A lone methionine stood out among the mostly polar and charged residues at the binding site of the target, a leucine-rich repeat protein from Metamycoplasma hyosynoviae.

Target sequence, possibly a single domain: MLNKKNVKKIILYTSAASIISAAAPALTLSCGCNKETPNSFSTKYLEENFDAKTQTLDLSKTYVTHIKSGSFDGETIRNILQNSGKSIAGINPKNLVIKKLILPSTIEYIGKAAFSNLEMEEIEFIANSSLAKIDDNAFSNNKIKTIIFPTSKADVKEIKFGRQAFSNNEIANVTLNDKVLVLSEGTFSSNKITTIDLKNVVEIKEGALMGNQISNLTLPNSLTSLHTNFIFANENEKVNNEGSPKLTLKILNEKLKEEYKYKIKGNSYLASLITIE

Starting minibinder, 92 residues: GKLPLKDPEDRREYERLKEEYLEVDRKDSGPEGQKRRKELAEEISDRFFGPPEAYKDNPFKSFRKRQLAWTLEVFLDVPQSRKTIRETLEQV

Co-folded model of the target and the binder:
């Protein structure tokens, strides 16, 4: 049975779907120009900045500040290019991938699923960056191996992650900067991380490091909030723990150390996987 | 893992809607098929995949199942990503 929150969500989605369906054919035709170029944003950047030989989207010479949600999702860009009849450097749209992305220092926001499903292997952030948010699933389902976050401009207070921002990649190496304070739910889930320097992180949410290869981890003194299941699933959900090594966990914040010891003391399964130094 | 739906009638209705989505996906790749798939995915999400905190007895208690719900929510606004939506539905 639907609860009150789910009923409200159904109503909102139904209204949004109805508006989209009703608005597209009738009312927008009044100007004749409302033929959807539903993603002229991504098509323009691909035409001007994509190098087919290296499969690189180089935005370093642009002044882009916001990458729209979904705009470079792999299936989305392939579908747009096929439907528009456009070709990028003679590449069959069905085979278009972006293996390398270069983002300018002006980048502020990377939208939800903005670069999902691209077989992406590498991201380069130009230094002295305005980057403030990488939203939900922004780089999910790629083949990224290393992430080096840029130095931040002085007025950047924080680089925020949406849920699952880098989930399902091949990341082995992460270099955070001092403006990353929170690892959100599933931020690096299902990667190949063996070590990570958490620097100034103050909070790690559920599953942020789950499905990796971490056997030793130091939680910095700045860390004051740690989800019980930040790296391993509960007993009944242990599928996410398969193949993960047991963890030796060093907690520099003494208050957090005692709090987390207490959290796992009542959970014999997690206590069997985690040794707290 | 466990299915996200405890009520057998809800589970049967979920499976019926999922199978309808998959049949449209196989049979109609054109604009009407895309519209129908979007409507079906939205109905499935609204009825069965509320936010993880939406229910006291939430079938998405596990982190993996919450990831599926969060992924579907994101990709409702990325409707051309048919494979991601289909794979998400199949894992629930």
């Amino acid at each position: 049975m639907l609860n009150k929150k789910n009923v409200k969500k159904i109503i909102l989605y139904t209204s949004a779907a109805s508006i989209i369906s009703a608005a597209a054919p009738a009312l927008t035709l009044s100007c004749g120009c409302n033929k959807e170029t539903p993603n002229s944003f991504s098509t323009k950047y691909l035409e001007e900045n994509f190098d087919a030989k290296t499969q690189t989207l180089d935005l370093s010479k642009t002044y882009v500040t916001h990458i729209k949600s979904g705009s470079f999702d792999g299936e989305t860009i392939r579908n747009i290019l096929q439907n528009s009849g456009k070709s990028i450097a003679g590449i069959n749209p069905k085979n278009l991938v972006i293996k390398k992305l270069i983002l300018p220092s002006t980048i502020e926001y990377i939208g939800k699923a903005a670069f999902s499903n691209l077989e992406m292997e590498e991201i380069e952030f130009i230094a002295n960056s305005s980057l403030a948010k990488i939203d939900d699933n922004a780089f999910s389902n790629n083949k990224i191996k290393t992430i080096i976050f840029p130095t931040s401009k002085a007025d950047v207070k924080e680089i925020k992650f949406g849920r699952q921002a880098f989930s399902n990649n091949e990341i082995a190496n992460v270099t955070l900067n001092d403006k990353v304070l929170v690892l959100s739910e599933g931020t690096f889930s299902s990667n190949k991380i063996t070590t990570i320097d958490l620097k100034n992180v103050v909070e790690i949410k559920e599953g942020a490091l789950m499905g990796n290869q971490i056997s030793n981890l130091t939680l910095p003194n700045s860390l004051t909030s740690l989800h019980t299941n930040f790296i391993f699933a509960n007993e009944n959900e242990k599928v996410n723990n398969e193949g993960s090594p047991k963890l030796t966990l060093k907690i520099l914040n003494e208050k957090l150390k005692e709090e987390y010891k207490y959290k796992i003391k009542g959970n014999s399964y997690l206590a069997s996987l985690i040794t707290i130094e | 893992g466990k299915l996200p739906l405890k009520d057998p009638e809800d589970r049967r209705e979920y499976e019926r809607l999922k199978e309808e989505y998959l049949e449209v996906d196989r049979k109609d790749s054109g604009p009407e098929g895309q519209k129908r798939r979007k409507e079906l995915a939205e109905e499935i999400s609204d009825r069965f995949f509320g936010p993880p905190e939406a229910y006291k007895d939430n079938p998405f208690k596990s982190f993996r199942k919450r990831q599926l719900a969060w992924t579907l929510e994101v990709f409702l606004d990325v409707p051309q990503s048919r494979k991601t939506i289909r794979e998400t539905l199949e894992q629930v």

All structures and outcomes described here were computed, and none was measured at the bench.

In the starting model, binder helix 4 ran from target M210 past Q164 to A113, and the following loop met target D73 and E75. Each variant was made from the running best, initially this design, and compared with it.

## Variant 1

Four binder replacements came together: F63R, R66H, F75L and S81N. F63 had rested against target E185, E206, G207 and M210, and R66 had formed a salt bridge with target E206. F75 had covered target A113, S116 and N137, while S81 had hydrogen-bonded to target D73 and E75.

Predicted affinity fell sharply, and no reliable pose emerged. Losing aromatic packing or polar pairing could explain this, but the effects could not be separated.

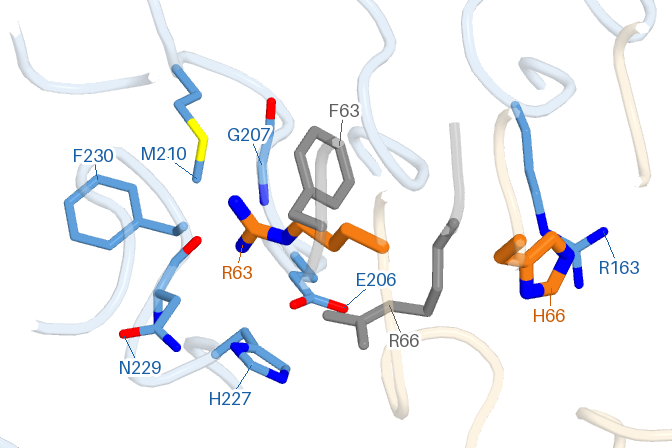
F63R and R66H are overlaid on the earlier pose near target E206, G207 and M210, with old side chains gray, new ones orange and target residues blue. Throughout, dashed lines are the polar contacts of just the one model drawn; the description keeps to bonds found in a majority of the models.

## Variant 2

S81F alone replaced the serine that hydrogen-bonded to target D73 and E75. It was predicted to destabilize the complex greatly, and the binder could not be placed with confidence. A bulky ring with no hydrogen-bond donor probably suited these carboxylates poorly.

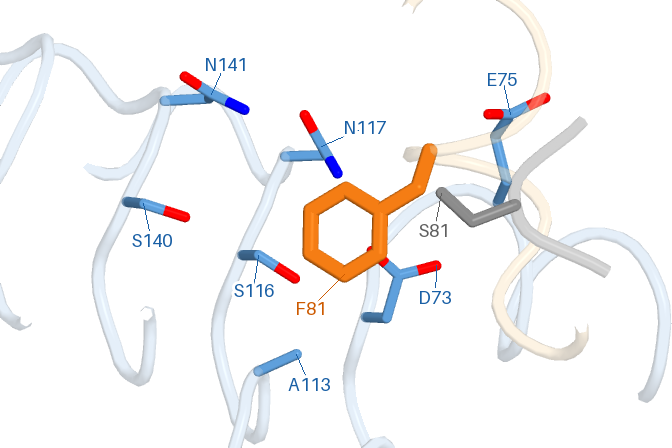
S81F is overlaid on the earlier pose beside target D73, E75 and N117.

## Variant 3

This variant combined Y55G, W70R, F75Y and S81K. Y55 had made no lasting target contact, whereas W70 had lain against target R163 and E185, F75 against the target's A113 patch, and S81 beside target D73 and E75.

The set was computed to be highly unfavorable and gave no trustworthy pose. Repulsion between binder R70 and target R163 was one possible cause among several.

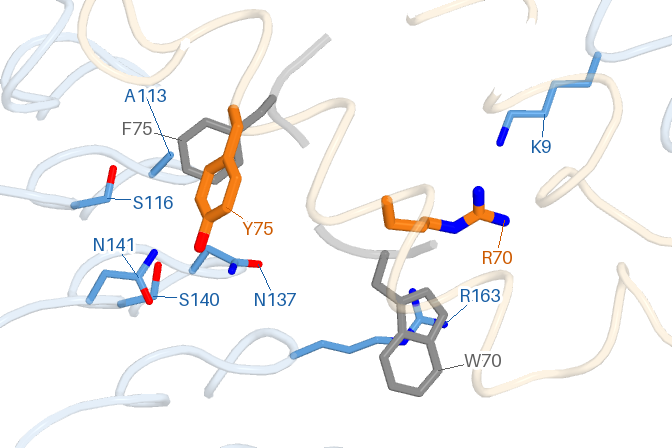
W70R and F75Y are superimposed on the earlier pose near target A113, N137 and R163.

## Variant 4

R66Y exchanged the arginine paired with target E206 for tyrosine. Predicted affinity stayed about level, and the running best was retained. The tyrosine leaned on target E206 in a different binding pose, suggesting that packing or repositioning could make up for the salt bridge.

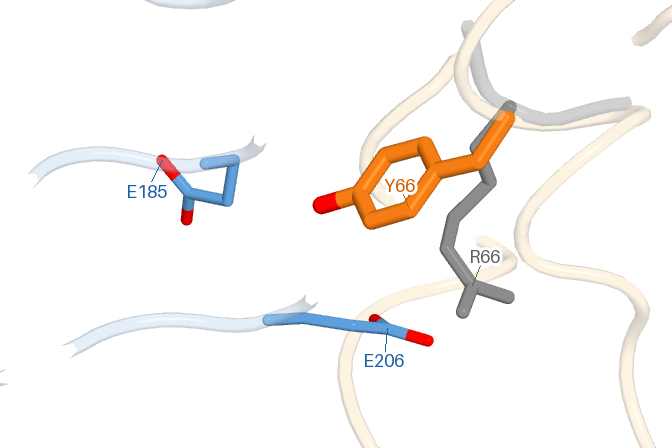
R66Y is shown with target E185 and E206.

## Variant 5

Q67N shortened a side chain that had hydrogen-bonded to target Q164 and S189. The replacement was predicted to weaken binding. Asparagine still touched target Q164 but made neither hydrogen bond, and in the shifted pose binder S62 left target E237. With one methylene fewer, the amide probably could not reach its partners.

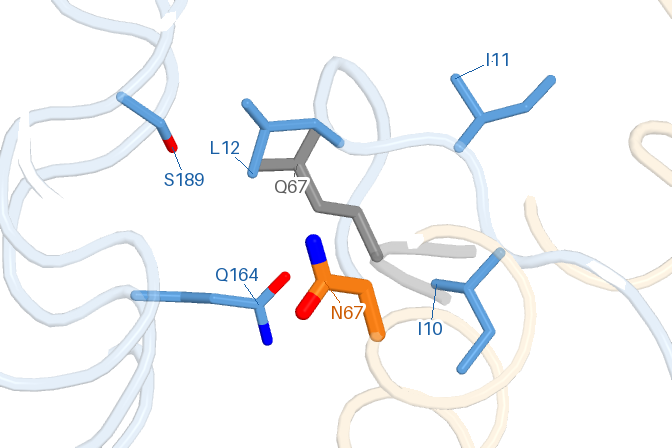
Q67N appears beside target Q164 and S189.

## Variant 6

K61P altered a loop residue with no persistent target contact. The change was expected to hurt. Proline only grazed target E237, and the binder adopted a different pose. Its restricted backbone may have redirected the loop leading into helix 4.

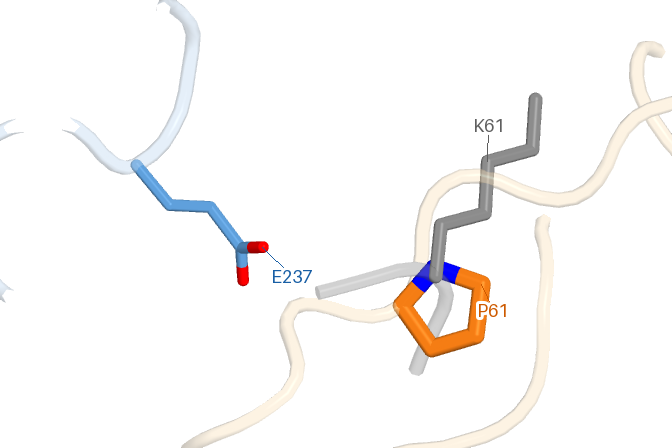
K61P is drawn with target E237.

## Variant 7

D46P put proline into binder helix 2, where aspartate had lacked a regular target partner. It was computed to be roughly neutral and was not kept. Proline found no partner either, although the pose shifted and binder S62 lost its packing against target E237. That contact alone therefore seemed dispensable.

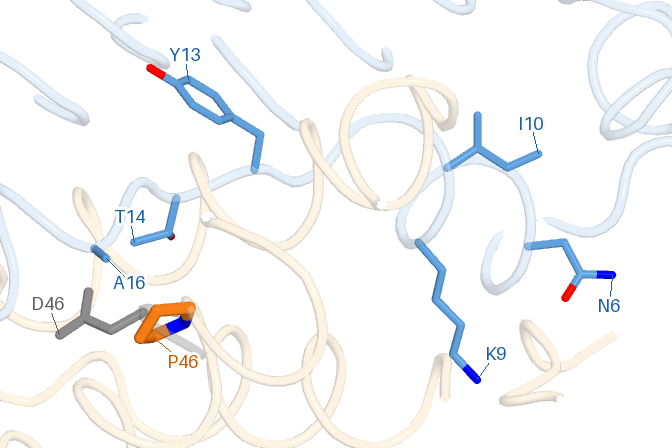
D46P is shown with target K9, I10 and Y13.

## Variant 8

S45D, F49L, P51R and V74E were introduced together. Of the original residues, only V74 had consistently touched the target, at K112.

A large destabilization was predicted, with no dependable pose. Glutamate near a lysine might seem attractive, but valine may have been using the lysine's hydrocarbon stem. The other replacements could equally have disturbed the binder's fold.

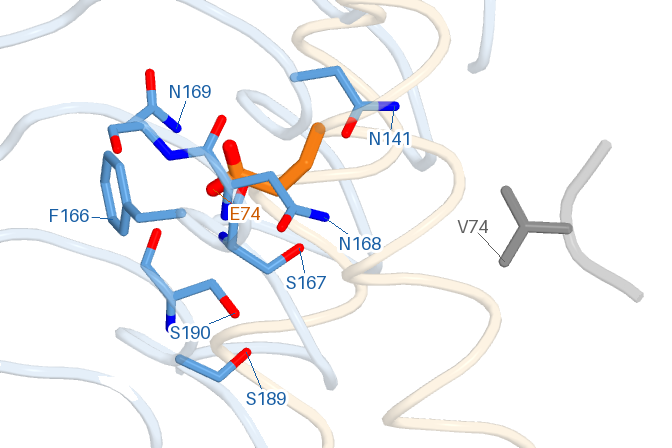
V74E is overlaid on the earlier pose, with target N141, F166 and S189 among the residues drawn.

## Variant 9

E42H replaced a helix 2 glutamate that had no sustained contact with the target. Predicted affinity rose, and this variant became the running best.

Histidine made no sustained contact either, but the pose shifted and the backbone of binder F63 gained a hydrogen bond to target E237. The benefit appeared indirect, and the contacts did not reveal how it arose.

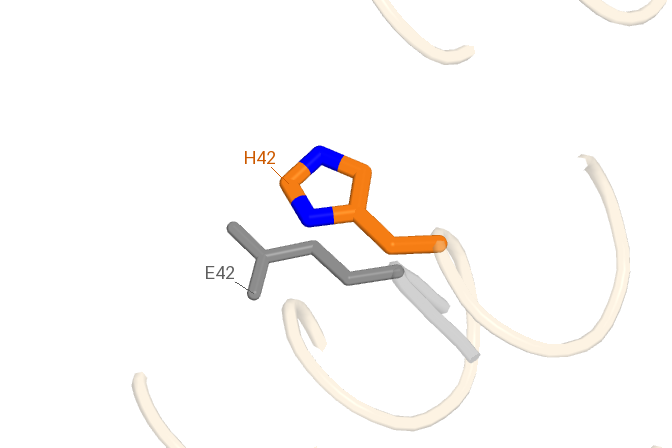
E42H is shown with the old binder laid onto the new pose and no target residue near enough to draw.

## Variant 10

With H42 carried forward, W70E removed the indole that lay across target R163, Q164 and E185. Binding was predicted to weaken greatly.

In a shifted pose, glutamate touched target R163 and formed a salt bridge with it, but lost the other two neighbors. An ion pair apparently could not substitute for the ring's broad surface, and target E185 may have repelled the new charge.

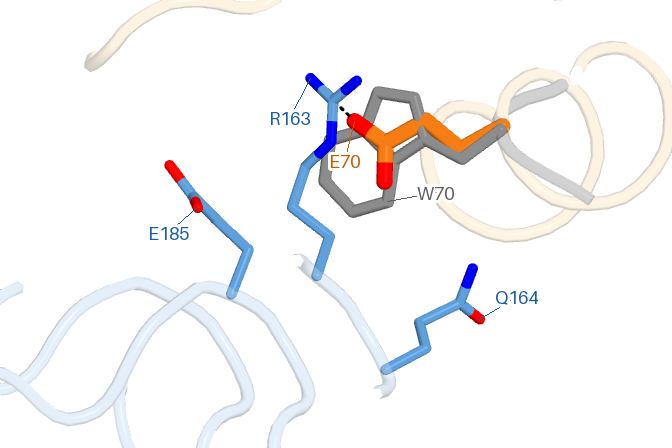
W70E appears with target R163, Q164 and E185.

## Variant 11

The replacements were S62G, F63Q, V78P and K83L. S62 and the F63 backbone had hydrogen-bonded to target E237, while the F63 ring sat on target E206, G207 and M210. V78 had touched target G70 and D73, and the K83 backbone had bonded to target E75.

Together they were expected to hurt badly, and the binder's placement became uncertain. Lost ring packing or altered loop geometry might have been responsible.

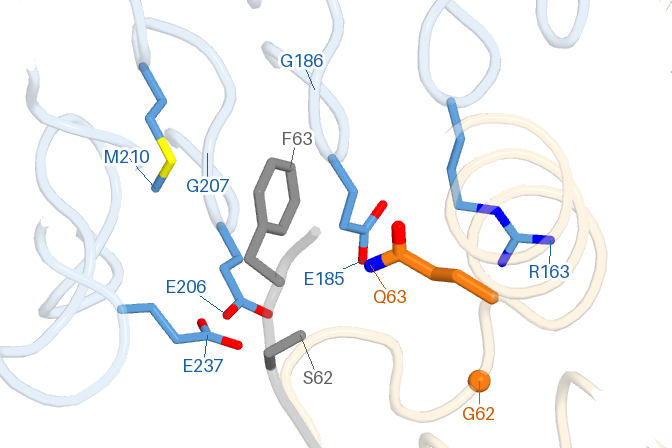
F63Q and S62G are laid onto the earlier pose near target G207, M210 and E237.

## Variant 12

E15R and S45K changed helical positions without stable target contacts. Alongside them, V78Q replaced the valine against target G70 and D73, and S81N the serine bonded to target D73.

The combination was predicted to strengthen binding, and all four replacements joined H42 in the running best.

Binder N81 kept the hydrogen bond and also packed against target D73 and E75, while Q78 touched only target G70. As the pose shifted, binder K83 settled against target E75, F75 left target S116 and N137, and Q80 lost its packing on target N79. A closer loop fit or added positive charge near an acidic site may have helped, but no replacement was isolated. S81N had also appeared in variant 1, so it did not guarantee a gain.

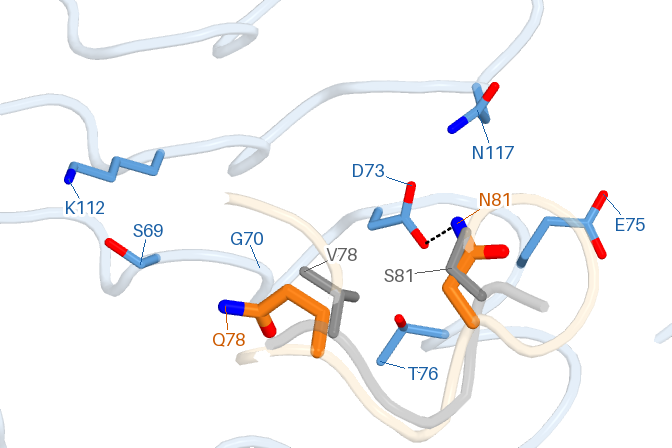
S81N and V78Q are shown with target G70, D73 and E75.

## Variant 13

H42E restored the original glutamate where histidine had no steady target partner. The reversal was computed to be strongly unfavorable, leaving no credible pose. This agreed with variant 9, although direct contacts explained neither result. An effect on the binder's charge or conformation was plausible.

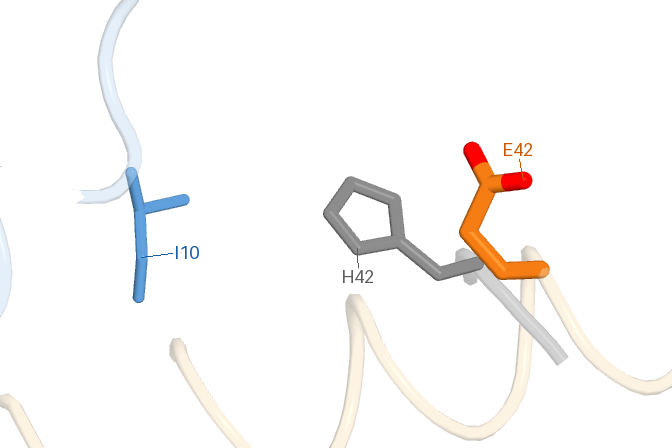
H42E is superimposed on the earlier pose with target I10.

## Variant 14

This variant carried P52W, W70T, Q78Y and N81Y. P52 had brushed target R163, and W70 had spanned target R163, Q164 and E185. Q78 had met target G70, and N81 target D73 and E75.

Predicted affinity dropped steeply. W52 made no lasting contact, and T70 no longer reached target E185. Y78 lay against target S69 and G70, while Y81 traded the hydrogen bond with target D73 for one to the target's A113 backbone. In the shifted pose, binder V74 moved from target K112 to D136 and binder F75 regained its earlier neighbors, but Q80 and K83 lost contacts with target N79 and E75, respectively.

Variants 2 and 10 suggested the ring at position 81 and the missing tryptophan as likely causes.

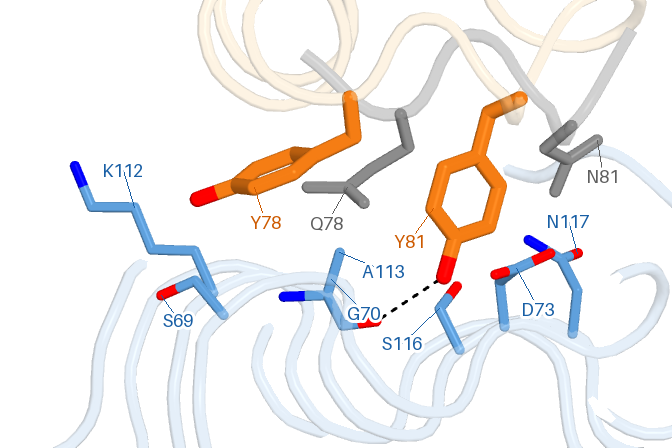
N81Y and Q78Y appear near target S69, G70, D73 and A113.

## Variant 15

S62Q, R64E, E73M and F75W were combined. S62 had hydrogen-bonded to target E237, and R64 had skimmed target E237 and N240. E73 had formed a salt bridge with target R163, and F75 had rested on target A113.

The variant was predicted to destabilize the complex severely, and no pose could be trusted. The lost ion pair, a new acid near target E237 or crowding by tryptophan could each have contributed.

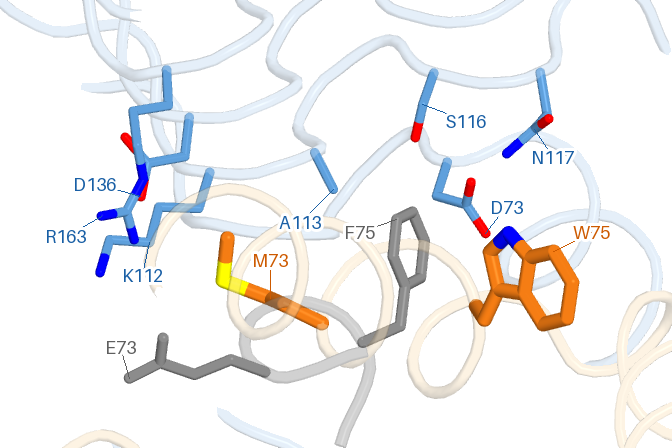
F75W and E73M are overlaid on the earlier pose near target A113, S116 and R163.

## The resulting design

Variant 12 was the overall best, carrying E15R, E42H, S45K, V78Q and S81N. Its interface was modelled with confidence, and it was predicted to bind far better than the starting design.

Final sequence: GKLPLKDPEDRREYRRLKEEYLEVDRKDSGPEGQKRRKELAHEIKDRFFGPPEAYKDNPFKSFRKRQLAWTLEVFLDQPQNRKTIRETLEQV

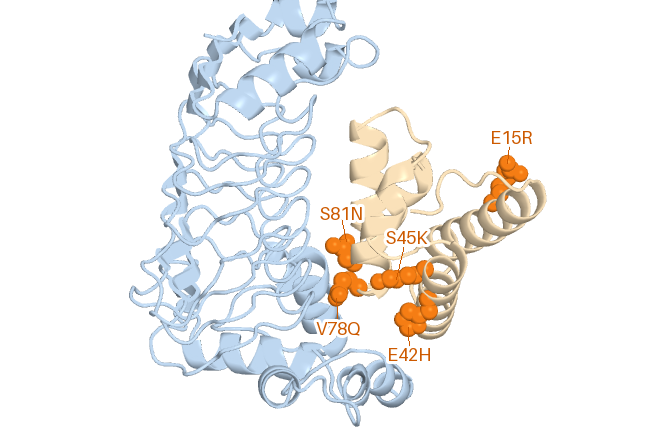
The whole final complex is shown with the target pale blue, the binder pale orange and side chains that differ from the start as orange spheres.

The predictions favored an interface carried by binder helix 4, with a broad aromatic at position 70 over target R163, Q164 and E185, and an amide at 67 long enough to reach target Q164 and S189. Binder F63, E73, V74 and F75 also held contacts, though they were changed only in groups. Position 66 accepted arginine or tyrosine against target E206.

Beyond that helix, the predictions favored a small, neutral hydrogen-bond donor at binder position 81, facing target D73, and histidine over glutamate at 42. They argued against an aromatic ring at 81, an acid at 70, a shorter amide at 67 and proline at 61.